# Reading a minibinder's interface with SdhE

The target is FAD assembly factor SdhE from Rhodobacterales.

Target sequence: MTELHEHRIKRLKMRSMRRGIKEMDLILQHFAERQLDGMDDAGLGQYDAMLNENDHDLYQWVTGQVAPPEPYAALIAAIRNDLPGHHV

Starting minibinder: YLRAFRRLYREMRRAARRGGSQAELDRIAERAIALLQRMFDRGISMTAEELRRYIRLLAIYRRYRNGEYNPAEDEDDQ

Co-folded model of the target and the binder:
Amino acid sequence: MTELHEHRIKRLKMRSMRRGIKEMDLILQHFAERQLDGMDDAGLGQYDAMLNENDHDLYQWVTGQVAPPEPYAALIAAIRNDLPGHHV
Amino acid sequence: YLRAFRRLYREMRRAARRGGSQAELDRIAERAIALLQRMFDRGISMTAEELRRYIRLLAIYRRYRNGEYNPAEDEDDQ
């Protein structure tokens, strides 16, 4: 469990840095570095699934140009609330 | 706030395209970050348009800092 969890987090951090849209590199790398370590397996699975979506769609969801599909709505909201430069 | 984010985006883009100093780009990024923080501190929700300009500004800044900036990618100036 712990080994799989830590391995999964490292893989997801790497995937977050290698996006087809340069703005998405910035947004997802920032989120992954700050939030993935605290997510449970269900949350990580949802993030993993989201990373398989089209980068153009992801960009539209994160910027609010298009509403995200229901499975990703909470995750996209969390990403928008953890933007680079924002302090809570 | 949209006009402010659009102005800052254009400032960053112009500085990056002309090969401005890192210190110049740092100052523009700091102004954009401060603006974002002011909005959040005042409880003002960021619109999709404002978010797009902010993220595009920081993408230019990060790419420039990393030696990866490509002016052709910013030809669609909106």
């Amino acid at each position: 469990m712990t080994e799989l969890h830590e391995h999964r987090i490292k893989r997801l951090k790497m995937r977050s840095m290698r996006r087809g849209i340069k703005e998405m590199d910035l947004i997802l790398q920032h989120f992954a570095e700050r939030q993935l370590d605290g997510m449970d397996d269900a949350g990580l699975g949802q993030y993993d699934a989201m990373l398989n979506e089209n980068d153009h769609d992801l960009y539209q969801w994160v910027t609010g140009q298009v509403a995200p599909p229901e499975p990703y709505a909470a995750l996209i909201a969390a990403i928008r609330n953890d933007l680079p430069g924002h302090h809570v | 706030y949209l006009r402010a984010f659009r102005r800052l985006y254009r400032e960053m883009r112009r500085a990056a395209r002309r090969g401005g100093s890192q210190a110049e780009l740092d100052r523009i990024a700091e102004r954009a970050i401060a603006l974002l923080q002011r909005m959040f501190d005042r409880g003002i929700s960021m619109t999709a348009e404002e978010l797009r300009r902010y993220i595009r500004l920081l993408a230019i800044y990060r790419r420039y800092r990393n030696g990866e900036y490509n002016p052709a990618e910013d030809e669609d100036d909106q």

All structures and outcomes here are computed predictions, plausible but unverified by measurement.

## Helix 3 of the binder

If I change binder Leu58 to Lys and Arg63 to Leu, does binding go down?

Prediction: Yes, it drops. Neither this mutant nor the starting design can be placed reliably on the target, so contacts cannot explain why. The start remains the running best.

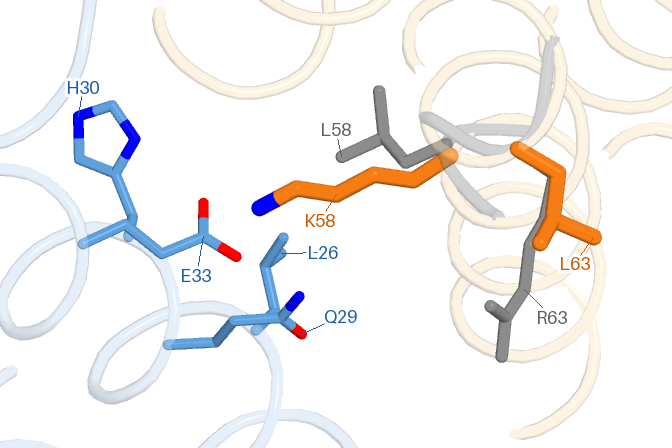
Leu58 to Lys and Arg63 to Leu near target Leu26 and Gln29, with the old binder overlaid on the new pose (old side chains gray, new orange, target residues blue). In every panel, a dashed line is a polar contact in that particular model; only those that persist from model to model count as bonds in the text.

Does Arg63 to Asp leave the target bound more firmly than the running best does?

Prediction: Yes, far more firmly. The binder now takes a definite pose, with Asp63 forming a salt bridge to target Lys22, which the positive arginine may have repelled. Asp63 is carried forward.

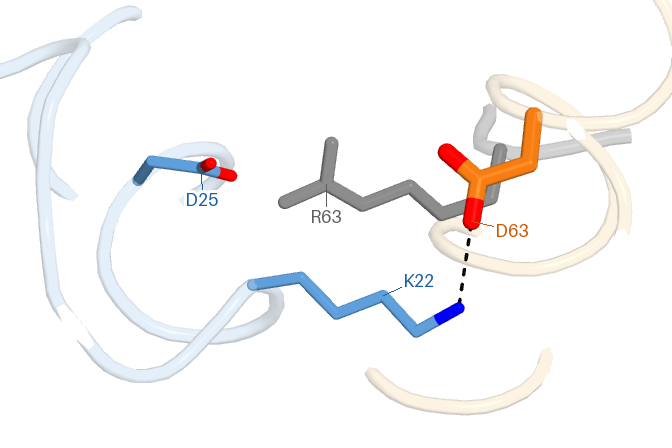
Arg63 to Asp, with target Lys22 and Asp25.

Before I order Tyr54 to Met, tell me: does it hurt binding?

Prediction: Yes, binding suffers badly. Binder Tyr54 hydrogen-bonds to the backbone of target Pro84, whereas the mutant has no dependable pose. Methionine lacks both the hydroxyl and the ring, and either might matter. Tyr54 stays.

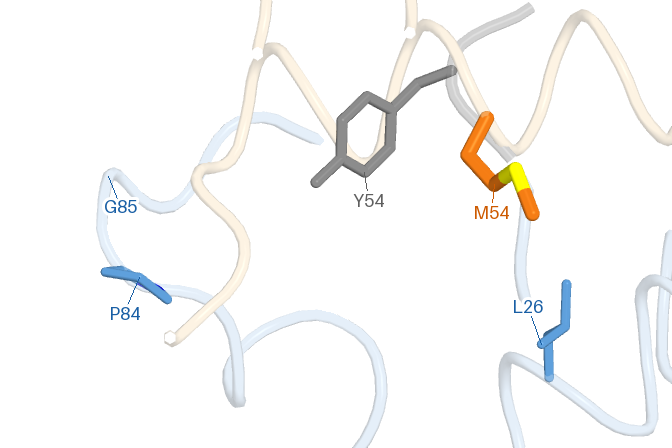
Tyr54 to Met, with target Leu26, Pro84 and Gly85.

## Across helices 2 and 3

Is my colleague right that Ile33 to Ala with Leu36 to Arg, in helix 2, binds more poorly?

Prediction: No, it binds more strongly. Binder position 33 shifts from target Gly85 to His86, and position 36 from His86 to Leu83. The target's tail seems to resettle: binder Gln37, Phe40 and Met46 lose contacts, while Glu30 gains target His86, and Tyr61 and Arg65 gain target Val88. Both substitutions are kept, though neither can be credited alone.

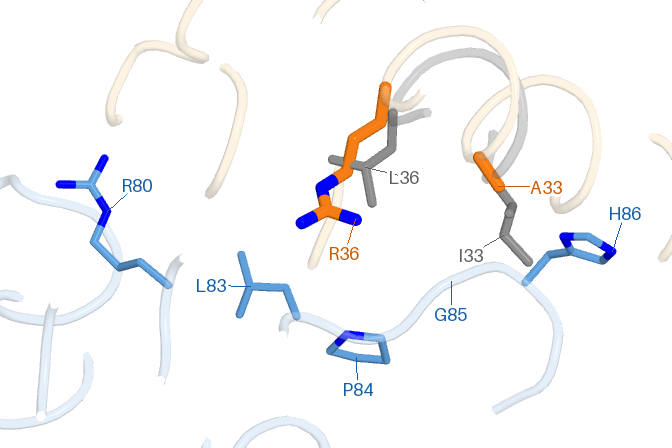
Ile33 to Ala and Leu36 to Arg, with target Leu83, Gly85 and His86.

Would Ala33 to Arg with Asp63 to Ala make a stronger or a weaker candidate?

Prediction: Much weaker, it seems. Ala33 rests on target His86 and Asp63 pairs with target Lys22, but the mutant's placement is uncertain. Crowding at 33, the missing charge at 63, or both could be responsible. Neither substitution is kept.

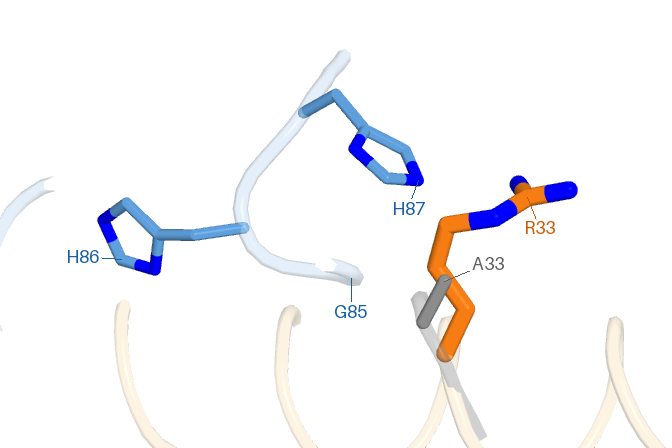
Ala33 to Arg, with target Gly85, His86 and His87.

## Along helix 3

So if I introduce Leu51 to Tyr and Arg56 to Val, does binding go down?

Prediction: No, it holds about steady. Leu51 touches target Thr63, and the larger tyrosine adds Ile27, Val62, Arg80 and Leu83. Val56 sits against target Glu23, which Arg56 only grazed. Other contacts come and go, and the wider reach brings no clear gain, so the running best stands.

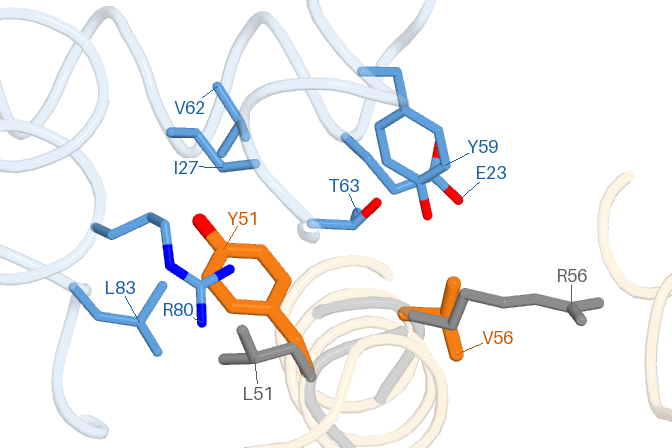
Leu51 to Tyr and Arg56 to Val, with target Glu23, Ile27 and Thr63.

I'm curious: does Asn66 to Arg hold the target more firmly?

Prediction: Yes, more firmly. Asn66 has no lasting contact, Arg66 only brushes target Gln29, and binder Arg62 loses its hydrogen bond to the backbone of target Lys22. These contacts do not explain the gain, but Arg66 joins the running best.

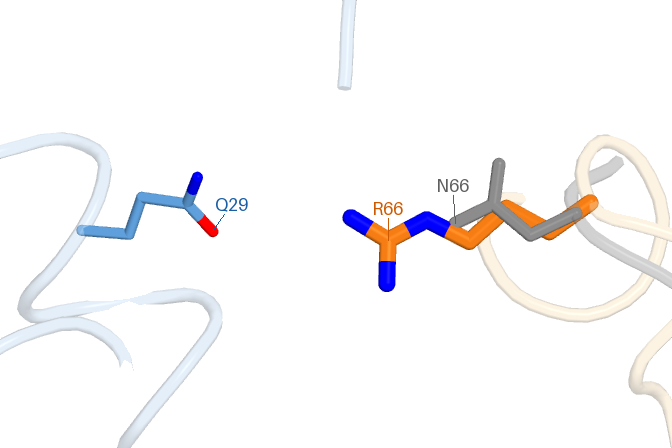
Asn66 to Arg, with target Gln29.

Before Arg66 to Tyr goes on the order sheet, does it hurt binding?

Prediction: Yes, binding suffers. A faint contact with target Gln29 gives way to a faint one with Val88. Since arginine outranks both asparagine and tyrosine, its positive charge may help here. Arg66 stays.

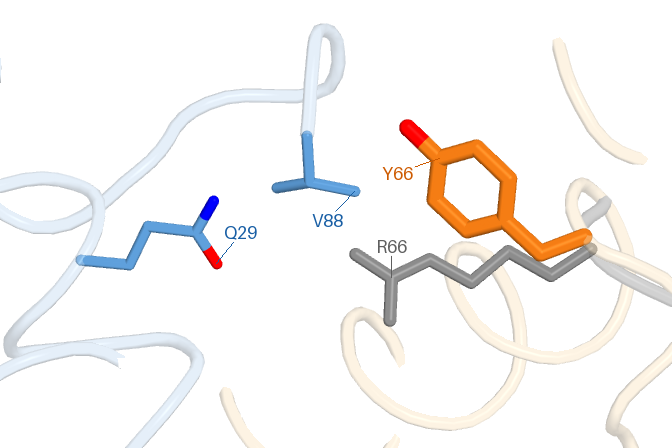
Arg66 to Tyr, with target Gln29 and Val88.

## Around target Glu23, Thr63 and His86

Is it true, as my colleague thinks, that Glu30 to Asn with Arg56 to Glu binds more poorly?

Prediction: Yes, much more poorly. Asn30 gives up the contact Glu30 makes with target His86. Arg56, which now forms a salt bridge with target Glu23, becomes a like-charged glutamate that hardly reaches it. Repulsion is plausible, though the two effects cannot be separated. Both substitutions are dropped.

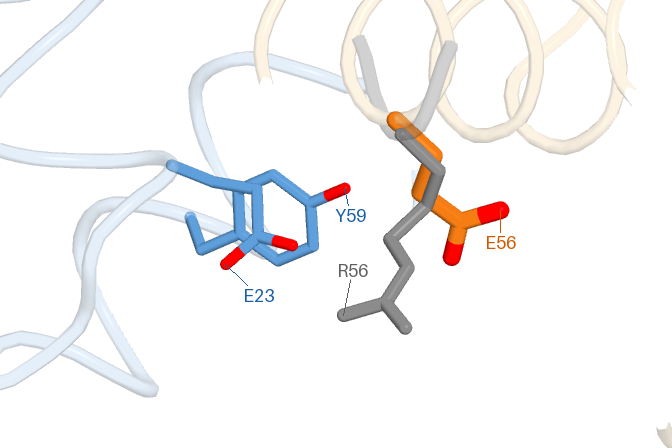
Arg56 to Glu, with target Glu23 and Tyr59.

Would Leu51 to Val with Ile55 to Val be a stronger or a weaker candidate?

Prediction: Stronger, it seems. Val51 keeps target Thr63 but releases Leu83, while Val55 retains target Glu23 and Ile27. Smaller hydrophobic side chains may seat the helix better: binder Ala48 now meets target Gly64, and Arg62 regains its hydrogen bond to target Lys22. Both valines are carried forward.

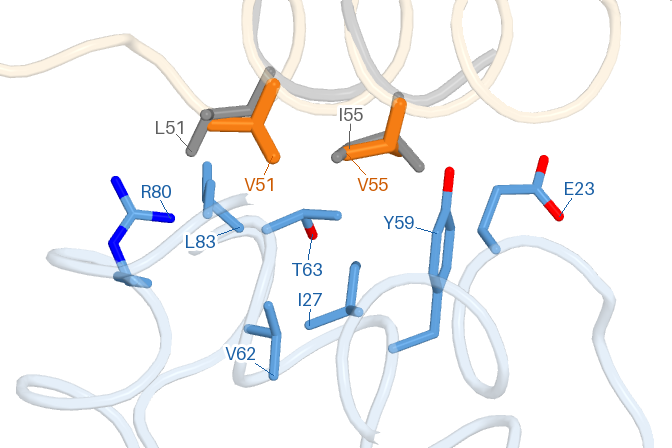
Leu51 to Val and Ile55 to Val, with target Glu23, Ile27, Thr63 and Leu83.

## Around target Leu26 and the tail

If I introduce Leu58 to Met and Tyr61 to Ala, does binding go down?

Prediction: Yes, it drops sharply. Leu58 lies against target Leu26 and Pro84, whereas Met58 meets Gly85 and Val88 instead. Ala61 keeps little of the tyrosine's contact with target Val88. Either change could loosen the hydrophobic packing, and neither is kept.

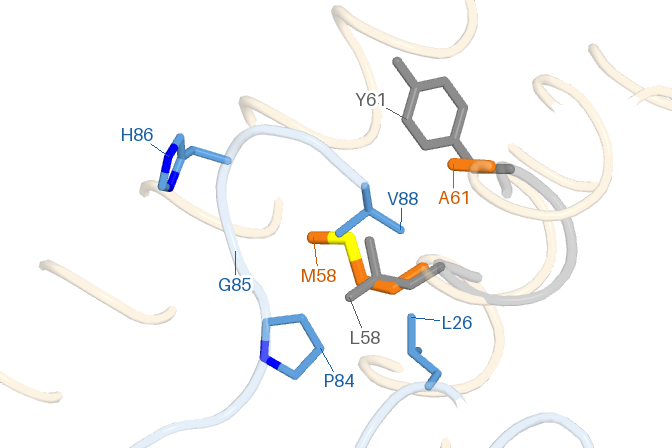
Leu58 to Met and Tyr61 to Ala, with target Leu26, Pro84 and Val88.

Does Leu58 to Val alone leave the target more firmly bound?

Prediction: No, far less firmly. Valine still touches target Leu26 and Pro84 and adds Val88, so its partners alone do not explain the drop. Its shorter, beta-branched shape may shift the fit, as binder Ala33 loses target Gly85 and Arg62 loses its bond to target Lys22. Leu58 stays.

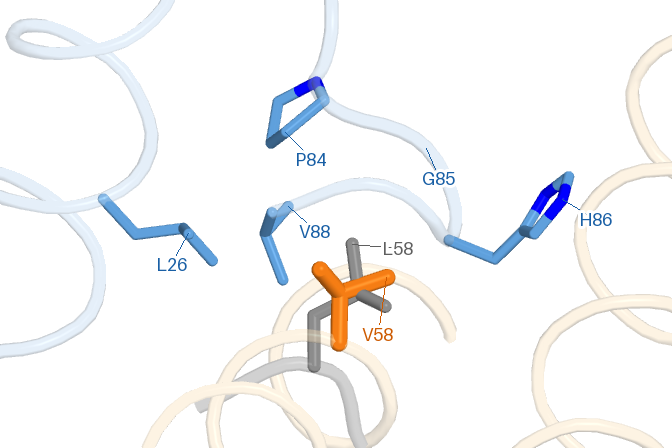
Leu58 to Val, with target Leu26, Pro84 and Val88.

Before I order Ala29 to Arg, in helix 2, with Arg62 to Lys, does the pair hurt binding?

Prediction: Yes, severely. Ala29 grazes target His86, and Arg29 finds no steady partner. Lys62 keeps target Leu26 and hydrogen-bonds to Gln29, but lacks arginine's salt bridge to Asp25 and its contacts with Lys22 and Val88. Charge alone may not replace arginine's branched tip, although Arg29 could share the blame. The running best stands.

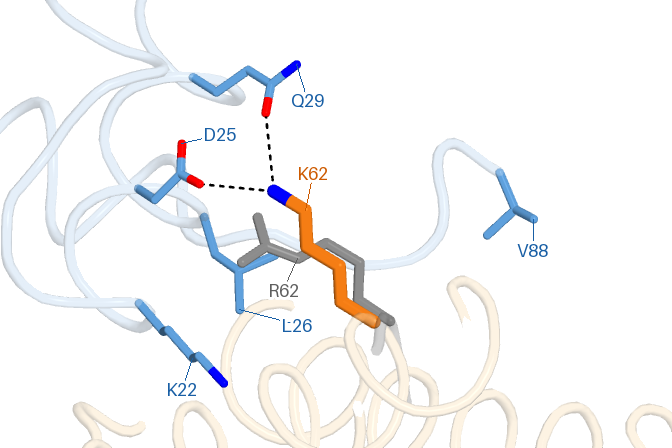
Arg62 to Lys, with target Lys22, Asp25, Leu26 and Gln29.

Is my colleague right that the Glu30 to Lys mutant binds more poorly?

Prediction: No, binding is comparable. Both side chains lean on target His86, suggesting that this contact depends more on reach than on the sign of the charge. Glu30 is retained.

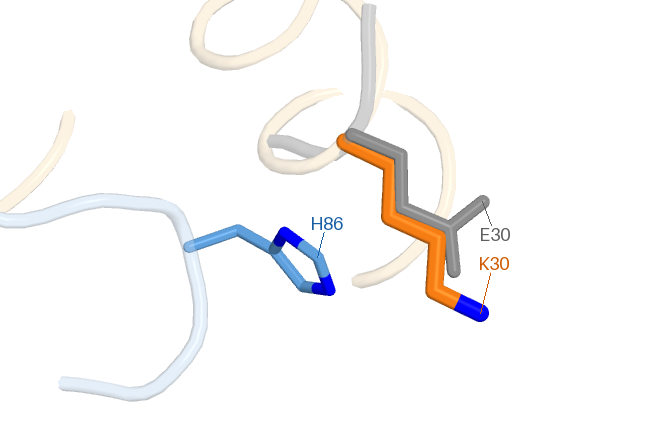
Glu30 to Lys, with target His86.

## Around target Thr63

Would Val51 to Asp give a stronger or a weaker candidate?

Prediction: Far weaker, it seems. Val51 nestles against target Thr63, while the mutant has no reliable pose. Burying a carboxylate where uncharged side chains have fitted is probably costly. Val51 stays.

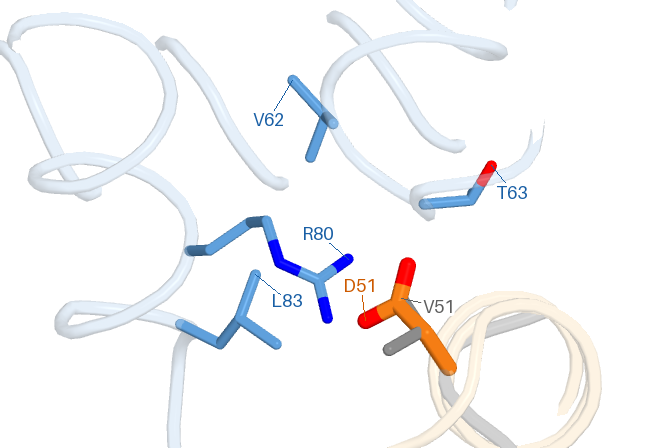
Val51 to Asp, overlaid on the earlier design's pose, with target Val62, Thr63, Arg80 and Leu83.

If I introduce Ala33 to Leu and Arg52 to Trp, does binding go down?

Prediction: Yes, steeply. Leu33 keeps target Gly85 but loses His86. Arg52 stretches along target Tyr59, Thr63 and Gln65, whereas the rigid tryptophan meets only Tyr59. Bulk at either site may spoil the fit, and neither substitution is kept.

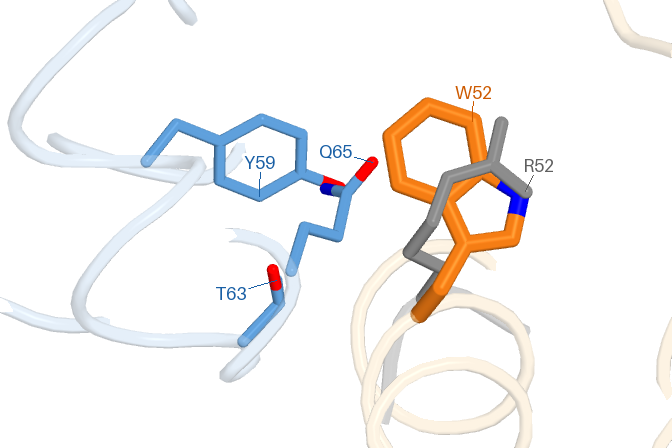
Arg52 to Trp, with target Tyr59, Thr63 and Gln65.

## The whole interface

The best design of the series is predicted to bind far better than the start. It carries Ile33 to Ala, Leu36 to Arg, Leu51 to Val, Ile55 to Val, Arg63 to Asp and Asn66 to Arg.

Best design: YLRAFRRLYREMRRAARRGGSQAELDRIAERAAALRQRMFDRGISMTAEEVRRYVRLLAIYRDYRRGEYNPAEDEDDQ

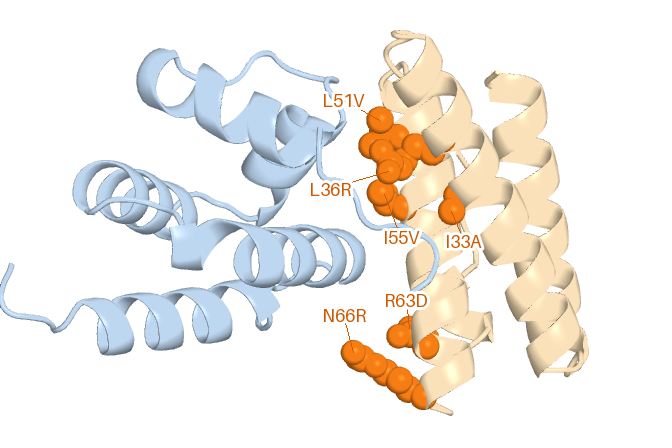
The final complex, with the target pale blue, the binder pale orange and side chains that differ from the start as orange spheres.

The predictions favor a binder whose helix 3 combines close packing with complementary charges. Single substitutions support Asp63 opposite target Lys22, Tyr54 at the backbone of target Pro84, Leu58 against target Leu26 and Pro84, an uncharged residue at 51, and Arg66 at the edge.

Paired substitutions, which are less conclusive, favor valines at 51 and 55, Arg56 and Arg62 facing target Glu23 and Asp25, Arg52 along target Tyr59, and Tyr61 on target Val88. In helix 2, they favor a small Ala33 together with Arg36 against the target's tail, while position 30 accepts glutamate or lysine.

The predictions argue against aspartate at 51, methionine at 54, valine at 58 and arginine at 63, and more tentatively against an acid at 56 or bulk at 33.